# Varying a minibinder against a fungal CRAL-TRIO protein

The target was a CRAL-TRIO domain-containing protein from Basidiomycota. Its site consisted mostly of helices, with a few strand and loop residues alongside.

Target sequence: MATTTDHLSGHPGHLNEAQQTALTQFRENLTKDALIPADRDTVVQTLGYDRFDDQTLLRFLRARKFDLVRAQAMWADNEKWRKEFGADEIAANGFDYPEGREVTKYYPQFYHKTDREGRPVYIEQLGKLDVNKLYALTNQDRQLKKLVSEYELFLKDRLPASSKESGHLVETSCTIMDLYNAGISTFYKVKDYVSAASSVGQNNYPETMGHMFIINAPYLFSTVWSLIKPWLDEATVRKIHILGKNYKKELQEYIPAENLPASLGGTCNCAGGCEYSNAGPWNPTSQA

Starting minibinder, 86 residues: MESDEEIAKKAIEKIKSGALSKEDIEDFSVILLFAGEKAQRLLKKALEVFSKLPPEEAYKEFRKFASEYYSEEETEKYVEVLKKHF

A model of the two together, with the target as the first chain:
């Protein structure tokens, strides 16, 4: 049976012969250059998950269109960044962020349940930003460390739990960026953090986004998006959804109403607030 | 309500005339964070050269820049997109 489009081309179980050869060669090259630890099992035990598996290597290969030279350069840069940032230490030990509950009041950024394909849903509500109160509690360096800790938990805990619950491999997130009551000037107040966060996601955690919904978007987003769309590949264009105030119907095509907070048009009202419940397959008590 | 084409045309005219404020450039920079590395690199260069140079010189500088990262075939495709607007 032929499928007209294999959206999973280059993913585990979906490799053509050339891609399988590239994966094998990539692993050999990384091993030869000591970019995968000689005692991989010890590192995996320390981290609590295997970031040297085929799934991870394939994310870097896809990010560079299976160009082995470019993929190795990206991997090497990532290994250097992980050492300099302390990302392995964060993966192994977590990040102590006692201000996090109060920070959430003034810049909500949280995972909440899953979309129809099992993707963890990540919600960011920039319109609730209070920059003065935020930076009375924390600073950009600590925000970035928290973000990296969340990427590590996403790979280590949320994706495996979502895959187990859905009965198929889940490799990506479904992100909602809510710009309600926020203009471009609000982004400007935190632009250094947003720029650093975007760089980390693109360079260090490639191929982790399944969908991104930018809701309550102003016209300028639509204008810039229309200009640059022809430069992007079709897979990227399919992942990014720029929606205005009438976002609820389209959002619910991807996310069941019961998995979406009531504030975004769904029916979920977690006790204490959806932004605090950590509801989802990764939290067994939340399923009761 | 203005169509997306009308809005884009106004933004392009600001770029061509060199009338971009510092705030406009910063707003574009924020939006680019969602577009990925390729779009960021290309649009930032386009804004720079088309705000400062006549179109003929701007295309030459843009092509030179893009060729450092992309093949000649890819570079020409990106230039063709800009020609629709500049």
């Amino acid at each position: 049976m032929a499928t007209t489009t294999d959206h999973l081309s280059g993913h585990p179980g979906h490799l053509n012969e050339a891609q399988q050869t590239a994966l094998t060669q990539f692993r050999e090259n990384l091993t030869k250059d000591a970019l995968i630890p000689a005692d991989r099992d010890t590192v995996v035990q320390t981290l609590g998950y295997d970031r040297f598996d085929d799934q991870t290597l394939l994310r870097f290969l896809r990010a560079r269109k299976f160009d082995l030279v470019r993929a190795q350069a990206m991997w090497a840069d990532n290994e250097k960044w992980r050492k300099e940032f302390g990302a392995d230490e964060i993966a192994a030990n977590g990040f102590d962020y006692p201000e996090g509950r109060e920070v959430t009041k003034y810049y909500p950024q949280f995972y909440h349940k899953t979309d129809r394909e099992g993707r963890p849903v990540y919600i960011e509500q920039l319109g609730k930003l209070d920059v003065n109160k935020l930076y009375a509690l924390t600073n950009q360096d600590r925000q970035l460390k928290k973000l990296v800790s969340e990427y590590e938990l996403f790979l280590k805990d949320r994706l495996p739990a979502s895959s187990k619950e859905s009965g198929h491999l889940v490799e990506t997130s479904c992100t909602i960026m809510d710009l309600y009551n926020a203009g471009i000037s609000t982004f400007y107040k935190v632009k250094d953090y947003v720029s650093a966060a975007s760089s980390v996601g693109q360079n260090n955690y490639p191929e982790t986004m399944g969908h991104m919904f930018i809701i309550n978007a102003p016209y300028l987003f639509s204008t810039v998006w229309s200009l640059i769309k022809p430069w992007l590949d079709e897979a990227t264009v399919r992942k990014i959804h720029i929606l205005g105030k009438n976002y609820k119907k389209e959002l619910q095509e991807y996310i069941p109403a019961e998995n979406l907070p009531a504030s975004l048009g769904g029916t979920c009202n977690c006790a204490g607030g959806c932004e605090y419940s950590n509801a989802g397959p990764w939290n067994p008590t939340s399923q009761a | 309500m203005e169509s997306d084409e009308e809005i884009a045309k106004k933004a392009i005219e600001k770029i061509k005339s060199g009338a971009l404020s510092k705030e406009d450039i910063e707003d574009f920079s924020v939006i680019l964070l969602f577009a990925g590395e390729k779009a960021q690199r290309l649009l930032k260069k386009a804004l720079e050269v088309f705000s400062k140079l006549p179109p003929e010189e701007a295309y030459k500088e843009f092509r030179k820049f893009a060729s450092e990262y992309y093949s000649e075939e890819e570079t020409e495709k990106y230039v063709e997109v800009l020609k629709k607007h500049f």

All structures and binding effects described here were computed, not measured. Each step mutated the parent sequence, meaning the best design up to that point. The first parent was the starting minibinder, which could not be placed reliably on the target.

## Step 1: Ala35 to Phe and Glu37 to Gln

Computed binding was essentially unaltered by Ala35 to Phe with Glu37 to Gln. Phe35, on the binder's second helix, lay among hydrophobic target residues including Phe221, Trp225 and Ile228, while Gln37 made a backbone hydrogen bond to the target's Gln202. These contacts did not explain the lack of gain, and the pair was set aside.

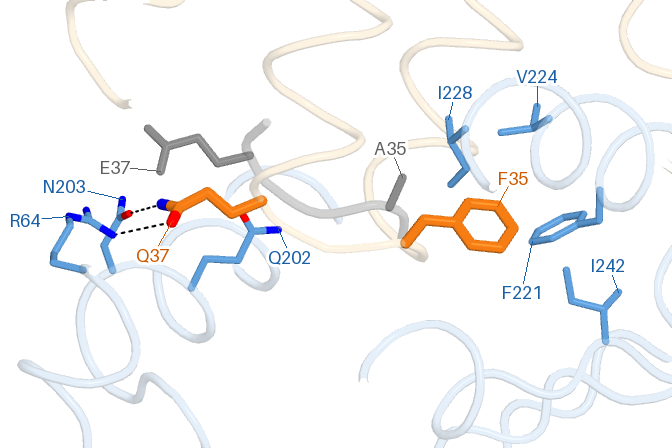
Ala35 to Phe and Glu37 to Gln, with old side chains in gray, new ones in orange, and target residues including Gln202, Phe221 and Ile228 in blue. In every panel, a dashed line is a polar contact in that particular model; the text follows the consensus of the predictions, so the two can differ.

## Step 2: Ile7 to Met and Ala35 to Phe

The variant combining Ile7 to Met with Ala35 to Phe behaved as an improved binder in the predictions. Met7, on the first helix, rested against the target's Ser222 and Thr223. Phe35 reached target residues Ile214, Phe221, Trp225, Ile228, Ile240 and Ile242, a greasy pocket that plausibly suited a ring better than alanine's methyl group. Neither mutation was tested alone, and both entered the parent sequence.

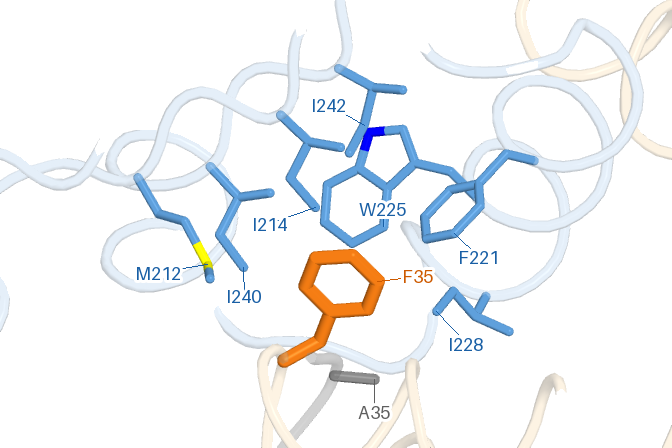
Ala35 to Phe, with target residues including Ile214, Phe221, Trp225 and Ile242.

## Step 3: Ile31 to Ala

Following Ile31 to Ala, the binder was expected to hold the target less tightly. Ile31, on the second helix, had leaned against the target's Phe187 and Phe221. Alanine touched Leu220, Phe221 and Val224 but no longer reached Phe187, suggesting that spanning both rings took a larger side chain. Isoleucine stayed.

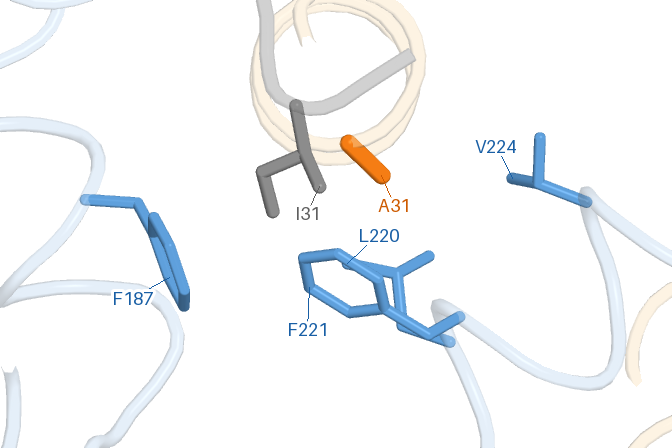
Ile31 to Ala beside the target's Phe187, Leu220, Phe221 and Val224.

## Step 4: Leu33 to Phe and Gly36 to Lys

Weaker binding was computed for Leu33 to Phe with Gly36 to Lys. In the parent sequence, Leu33 lay against the target's Ser195 and Ser198 and made backbone hydrogen bonds to Ser198 and Gln202, while the loop residue Gly36 grazed Gln202. The variant had no dependable placement and was dropped. A rigid ring may have crowded the target helix, or the loop may have needed glycine's flexibility.

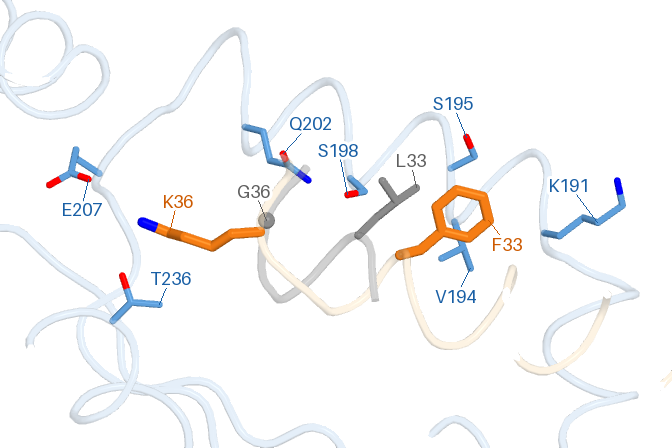
Leu33 to Phe and Gly36 to Lys, with target residues including Ser195, Ser198 and Gln202.

## Step 5: Met7 to Ile and Ala39 to Pro

With Met7 to Ile and Ala39 to Pro, the modelled binder was about equivalent to the parent sequence. Ile7 met the target's Ser222 and Thr223 as methionine had, and Pro39, on the third helix, kept alanine's contact with Ile228. The binder's Glu26 and Asp27 gained hydrogen bonds to the target's Tyr188, but Phe35 lost Ile242 and Glu37 lost its bond to Gln202. These shifts may have cancelled out, and the parent stood.

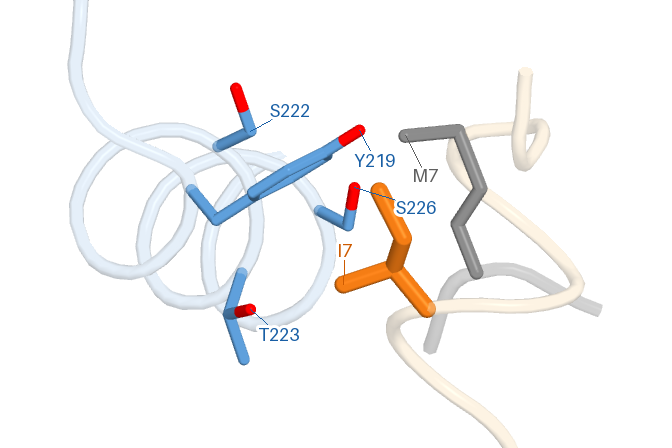
Met7 to Ile near the target's Tyr219, Ser222, Thr223 and Ser226.

## Step 6: Leu33 to Tyr and Glu37 to Tyr

After Leu33 to Tyr and Glu37 to Tyr, the binder was predicted to bind less tightly. Both original residues had made backbone hydrogen bonds to the target's Gln202, whereas the variant could not be positioned with confidence and was discarded. Together with step 4, this hinted that aromatic rings fitted poorly at position 33, though each came with another mutation.

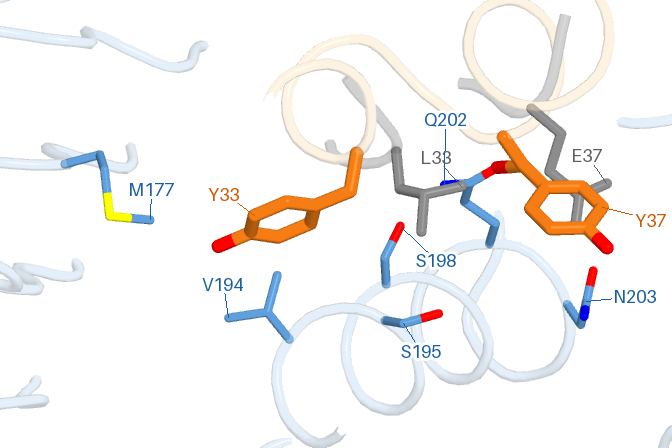
Leu33 to Tyr and Glu37 to Tyr, with target residues including Ser195, Ser198 and Gln202.

## Step 7: Ala11 to Val

Ala11 to Val left computed binding about the same. Alanine, on the first helix, had touched the target's Thr223. Valine made no consistent contact, while the binder's Ile31 picked up the target's Val224. The Thr223 contact therefore seemed dispensable, and the parent sequence kept alanine.

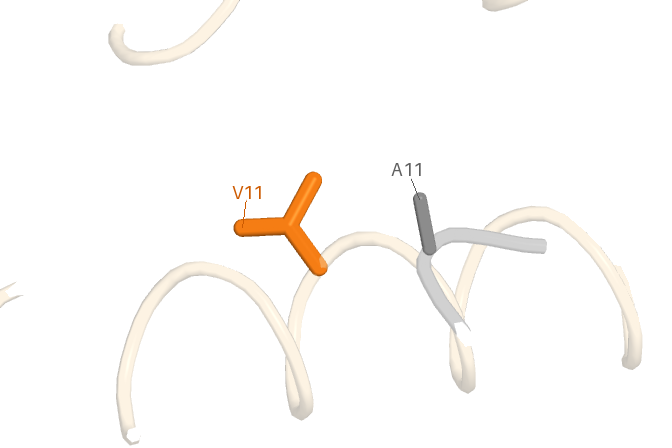
Ala11 to Val, with the old binder laid onto the new pose and no target residue close enough to draw.

## Step 8: Lys38 to Trp and Val81 to Met

Lys38 to Trp with Val81 to Met gave a compromised binder in the predictions. Lys38 had only brushed the target's Trp231 and Leu232, while Val81, on the fifth helix, sat against Pro230 and Trp231. Extra bulk at either position might have disturbed the fit there, but the variant's placement was too uncertain to tell. Neither mutation was kept.

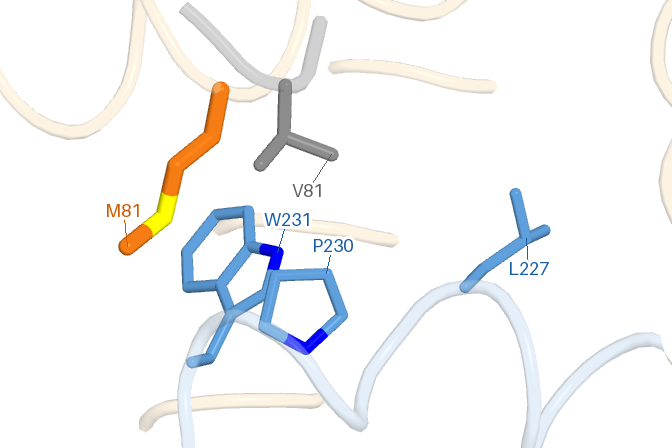
Val81 to Met beside the target's Leu227, Pro230 and Trp231.

## Step 9: Lys38 to Ile

Following Lys38 to Ile, the binder was expected to bind about as tightly as the parent sequence. Lysine's glancing contacts with the target's Trp231 and Leu232 disappeared, so they probably contributed little. Elsewhere, the binder's Asp27 gained hydrogen bonds to the target's Tyr188, and Val30 shifted from Lys191 to Tyr188. The mutation was not carried forward.

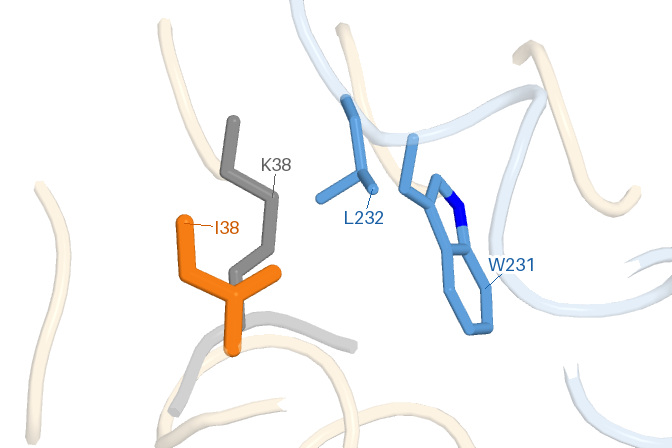
Lys38 to Ile near the target's Trp231 and Leu232.

## Step 10: Leu43 to Lys and Lys77 to Gln

Far weaker binding was computed for Leu43 to Lys with Lys77 to Gln. Leu43, on the third helix, had nestled against the target's Leu227, Ile228 and Trp231, whereas Lys77 only skimmed Pro230. No reliable complex emerged, and the pair was rejected. Placing a charge in that hydrophobic patch was the likelier cause, although the mutations were not separated.

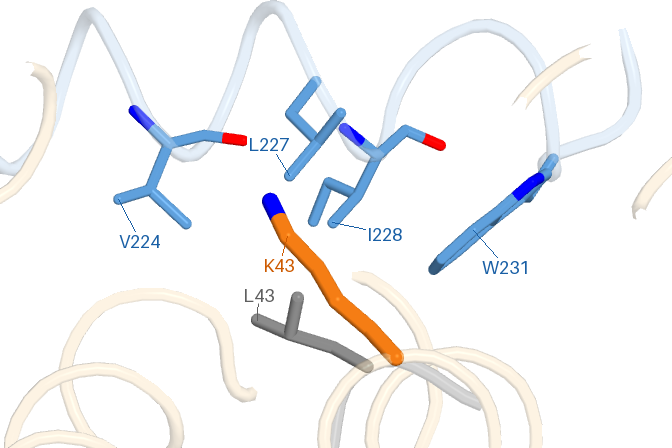
Leu43 to Lys, laid onto the earlier design's pose, with the target's Val224, Leu227, Ile228 and Trp231.

## Step 11: Ala11 to Glu and Ile31 to Met

The variant with Ala11 to Glu and Ile31 to Met was modelled as roughly equal to the parent sequence, which stayed. Position 11 traded the target's Thr223 for Leu220. Met31 kept Phe221 but lost Phe187, and the binder's Phe34 gained Ile214. Alanine had also lost Phe187 in step 3, so hydrophobic bulk at position 31 perhaps mattered more than that particular contact.

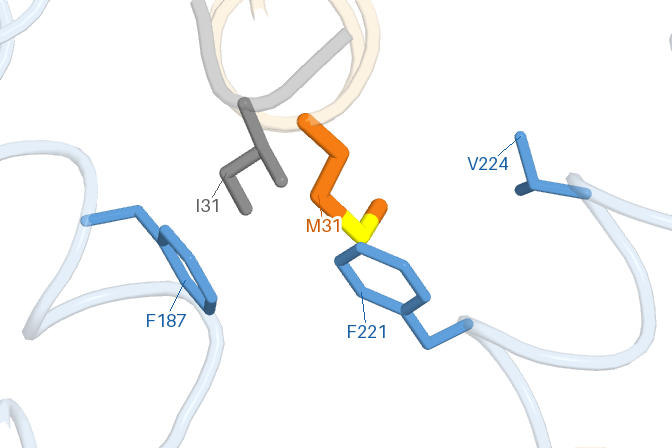
Ile31 to Met with the target's Phe187, Phe221 and Val224.

## Step 12: Phe35 to Trp

After Phe35 to Trp, the binder was predicted to grip the target less tightly. Phenylalanine had fitted between the target's helical Phe221, Trp225 and Ile228 and its strand residues Ile214, Ile240 and Ile242. With tryptophan, the binder had no trustworthy position, suggesting that the double ring was too large for the pocket. Phe35 remained.

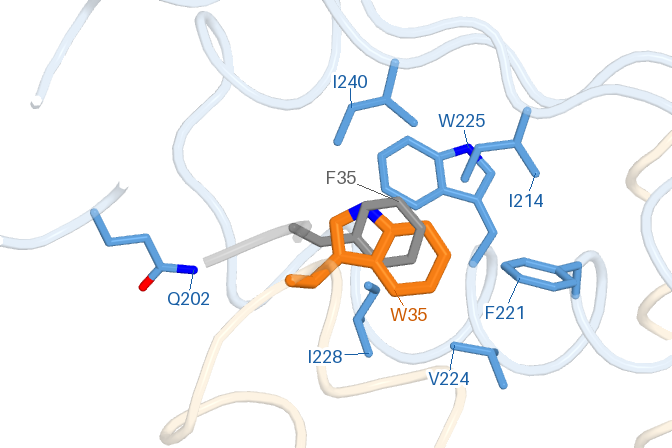
Phe35 to Trp, with target residues including Ile214, Phe221, Trp225 and Ile228.

## Step 13: Met7 to Ile and Val49 to Leu

Far tighter binding was computed for Met7 to Ile with Val49 to Leu, and both entered the parent sequence. Ile7 kept the target's Ser222 and Thr223 and added Ser226, while the binder's Glu26 and Asp27 formed hydrogen bonds to Tyr188. Position 49, on the third helix, had no lasting target contact before or after.

The contacts did not explain so large a gain, since step 5 had offered Ile7 and the same hydrogen bonds without benefit. Leu49 may have improved the binder's internal packing, or Pro39 may have masked an advantage in that earlier step.

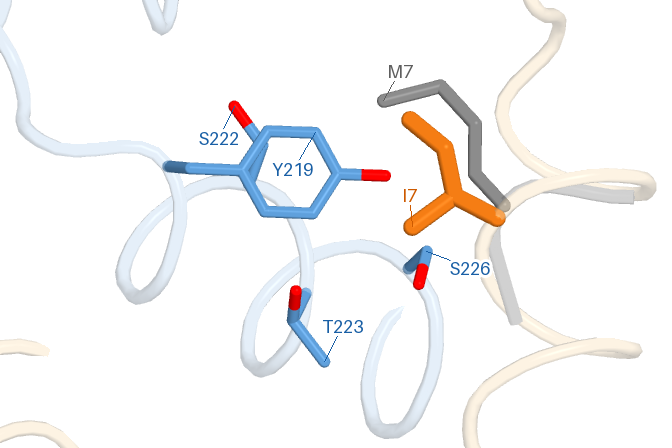
Met7 to Ile alongside the target's Tyr219, Ser222, Thr223 and Ser226.

## Step 14: Ala11 to Thr and Phe35 to Ile

Ala11 to Thr with Phe35 to Ile produced a severely compromised binder in the predictions. Position 11 moved from the target's Leu227 to Thr223. Ile35 retained Phe221 and Trp225 but lost Ile214, Val224, Ile228 and Ile242. Although the binder's Leu32 gained Ile228, its Phe28 lost Leu227, and the backbone hydrogen bonds to Tyr188 vanished. Position 11 had tolerated other changes, so an underfilled pocket was the more plausible cause. Both mutations were dropped.

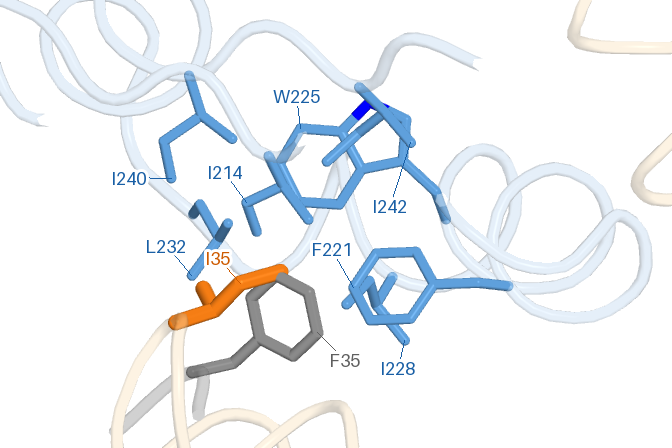
Phe35 to Ile, with target residues including Ile214, Phe221, Trp225 and Ile242.

## Step 15: Leu32 to Ala

Following Leu32 to Ala, the binder was expected to bind more tightly, and it became the parent sequence. Leucine, on the second helix, had pressed against the target's Val224, which alanine scarcely reached. Meanwhile, the binder's Phe35 gained the target's Ile240. Trimming the side chain may have let that nearby ring settle better into its pocket.

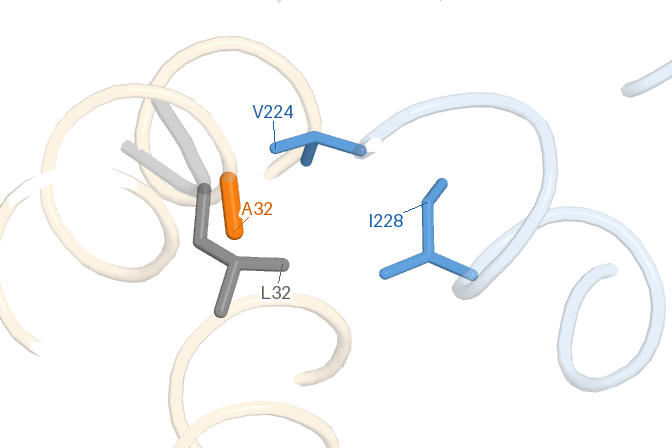
Leu32 to Ala near the target's Val224 and Ile228.

## Step 16: Asp4 to Ile and Phe28 to Val

Computed binding weakened with Asp4 to Ile and Phe28 to Val. Asp4, on the first helix, had formed a salt bridge with the target's Lys229, whereas the uncharged isoleucine touched Ser226. Phe28, on the second helix, had covered Leu220, Thr223, Val224 and Leu227, of which valine kept only Val224. The binder's Phe35 also lost Ile242. Either the missing charge or the missing ring could have been responsible, and neither mutation was kept.

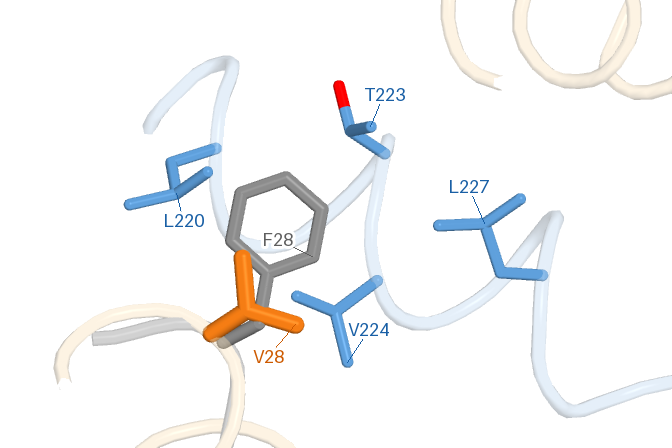
Phe28 to Val with the target's Leu220, Thr223, Val224 and Leu227.

## The resulting design

The best design came from step 15. It differed from the start by Leu32 to Ala, Ala35 to Phe and Val49 to Leu, ranked far higher in predicted binding, and had a confidently modelled interface.

Final sequence: MESDEEIAKKAIEKIKSGALSKEDIEDFSVIALFFGEKAQRLLKKALELFSKLPPEEAYKEFRKFASEYYSEEETEKYVEVLKKHF

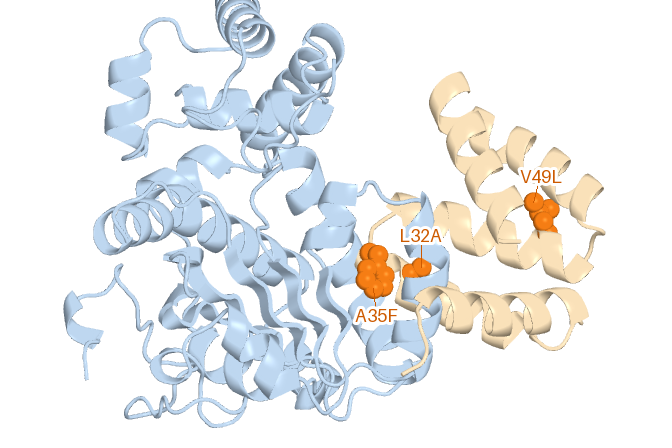
The whole final complex, with the target in pale blue, the binder in pale orange, and side chains that differ from the start as orange spheres.

## What this target wants from a binder

The predictions favored a hydrophobic second helix with carefully sized side chains. Phenylalanine suited position 35, in the target pocket around Ile214, Phe221 and Trp225. Position 31 appeared to need the bulk of isoleucine or methionine, while position 32 did better with alanine than leucine. Phe28, Leu33 and the unvaried Phe34 extended this face.

Beside it, the binder's Leu43 and Val81 belonged to a nonpolar cluster around the target's Trp231. The favored design also paired Asp4 with the target's Lys229, hydrogen-bonded Glu26 and Asp27 to Tyr188, and combined Ile7 at the interface with Leu49 outside it. Positions 11 and 38 tolerated some substitutions without gain.

The predictions argued against tryptophan at position 35 and alanine at 31. With less certainty, because these mutations came in pairs, they also disfavored isoleucine at 35, lysine at 43, aromatic rings at 33, added bulk near the target's Trp231, and the loss of Asp4's charge or Phe28's ring.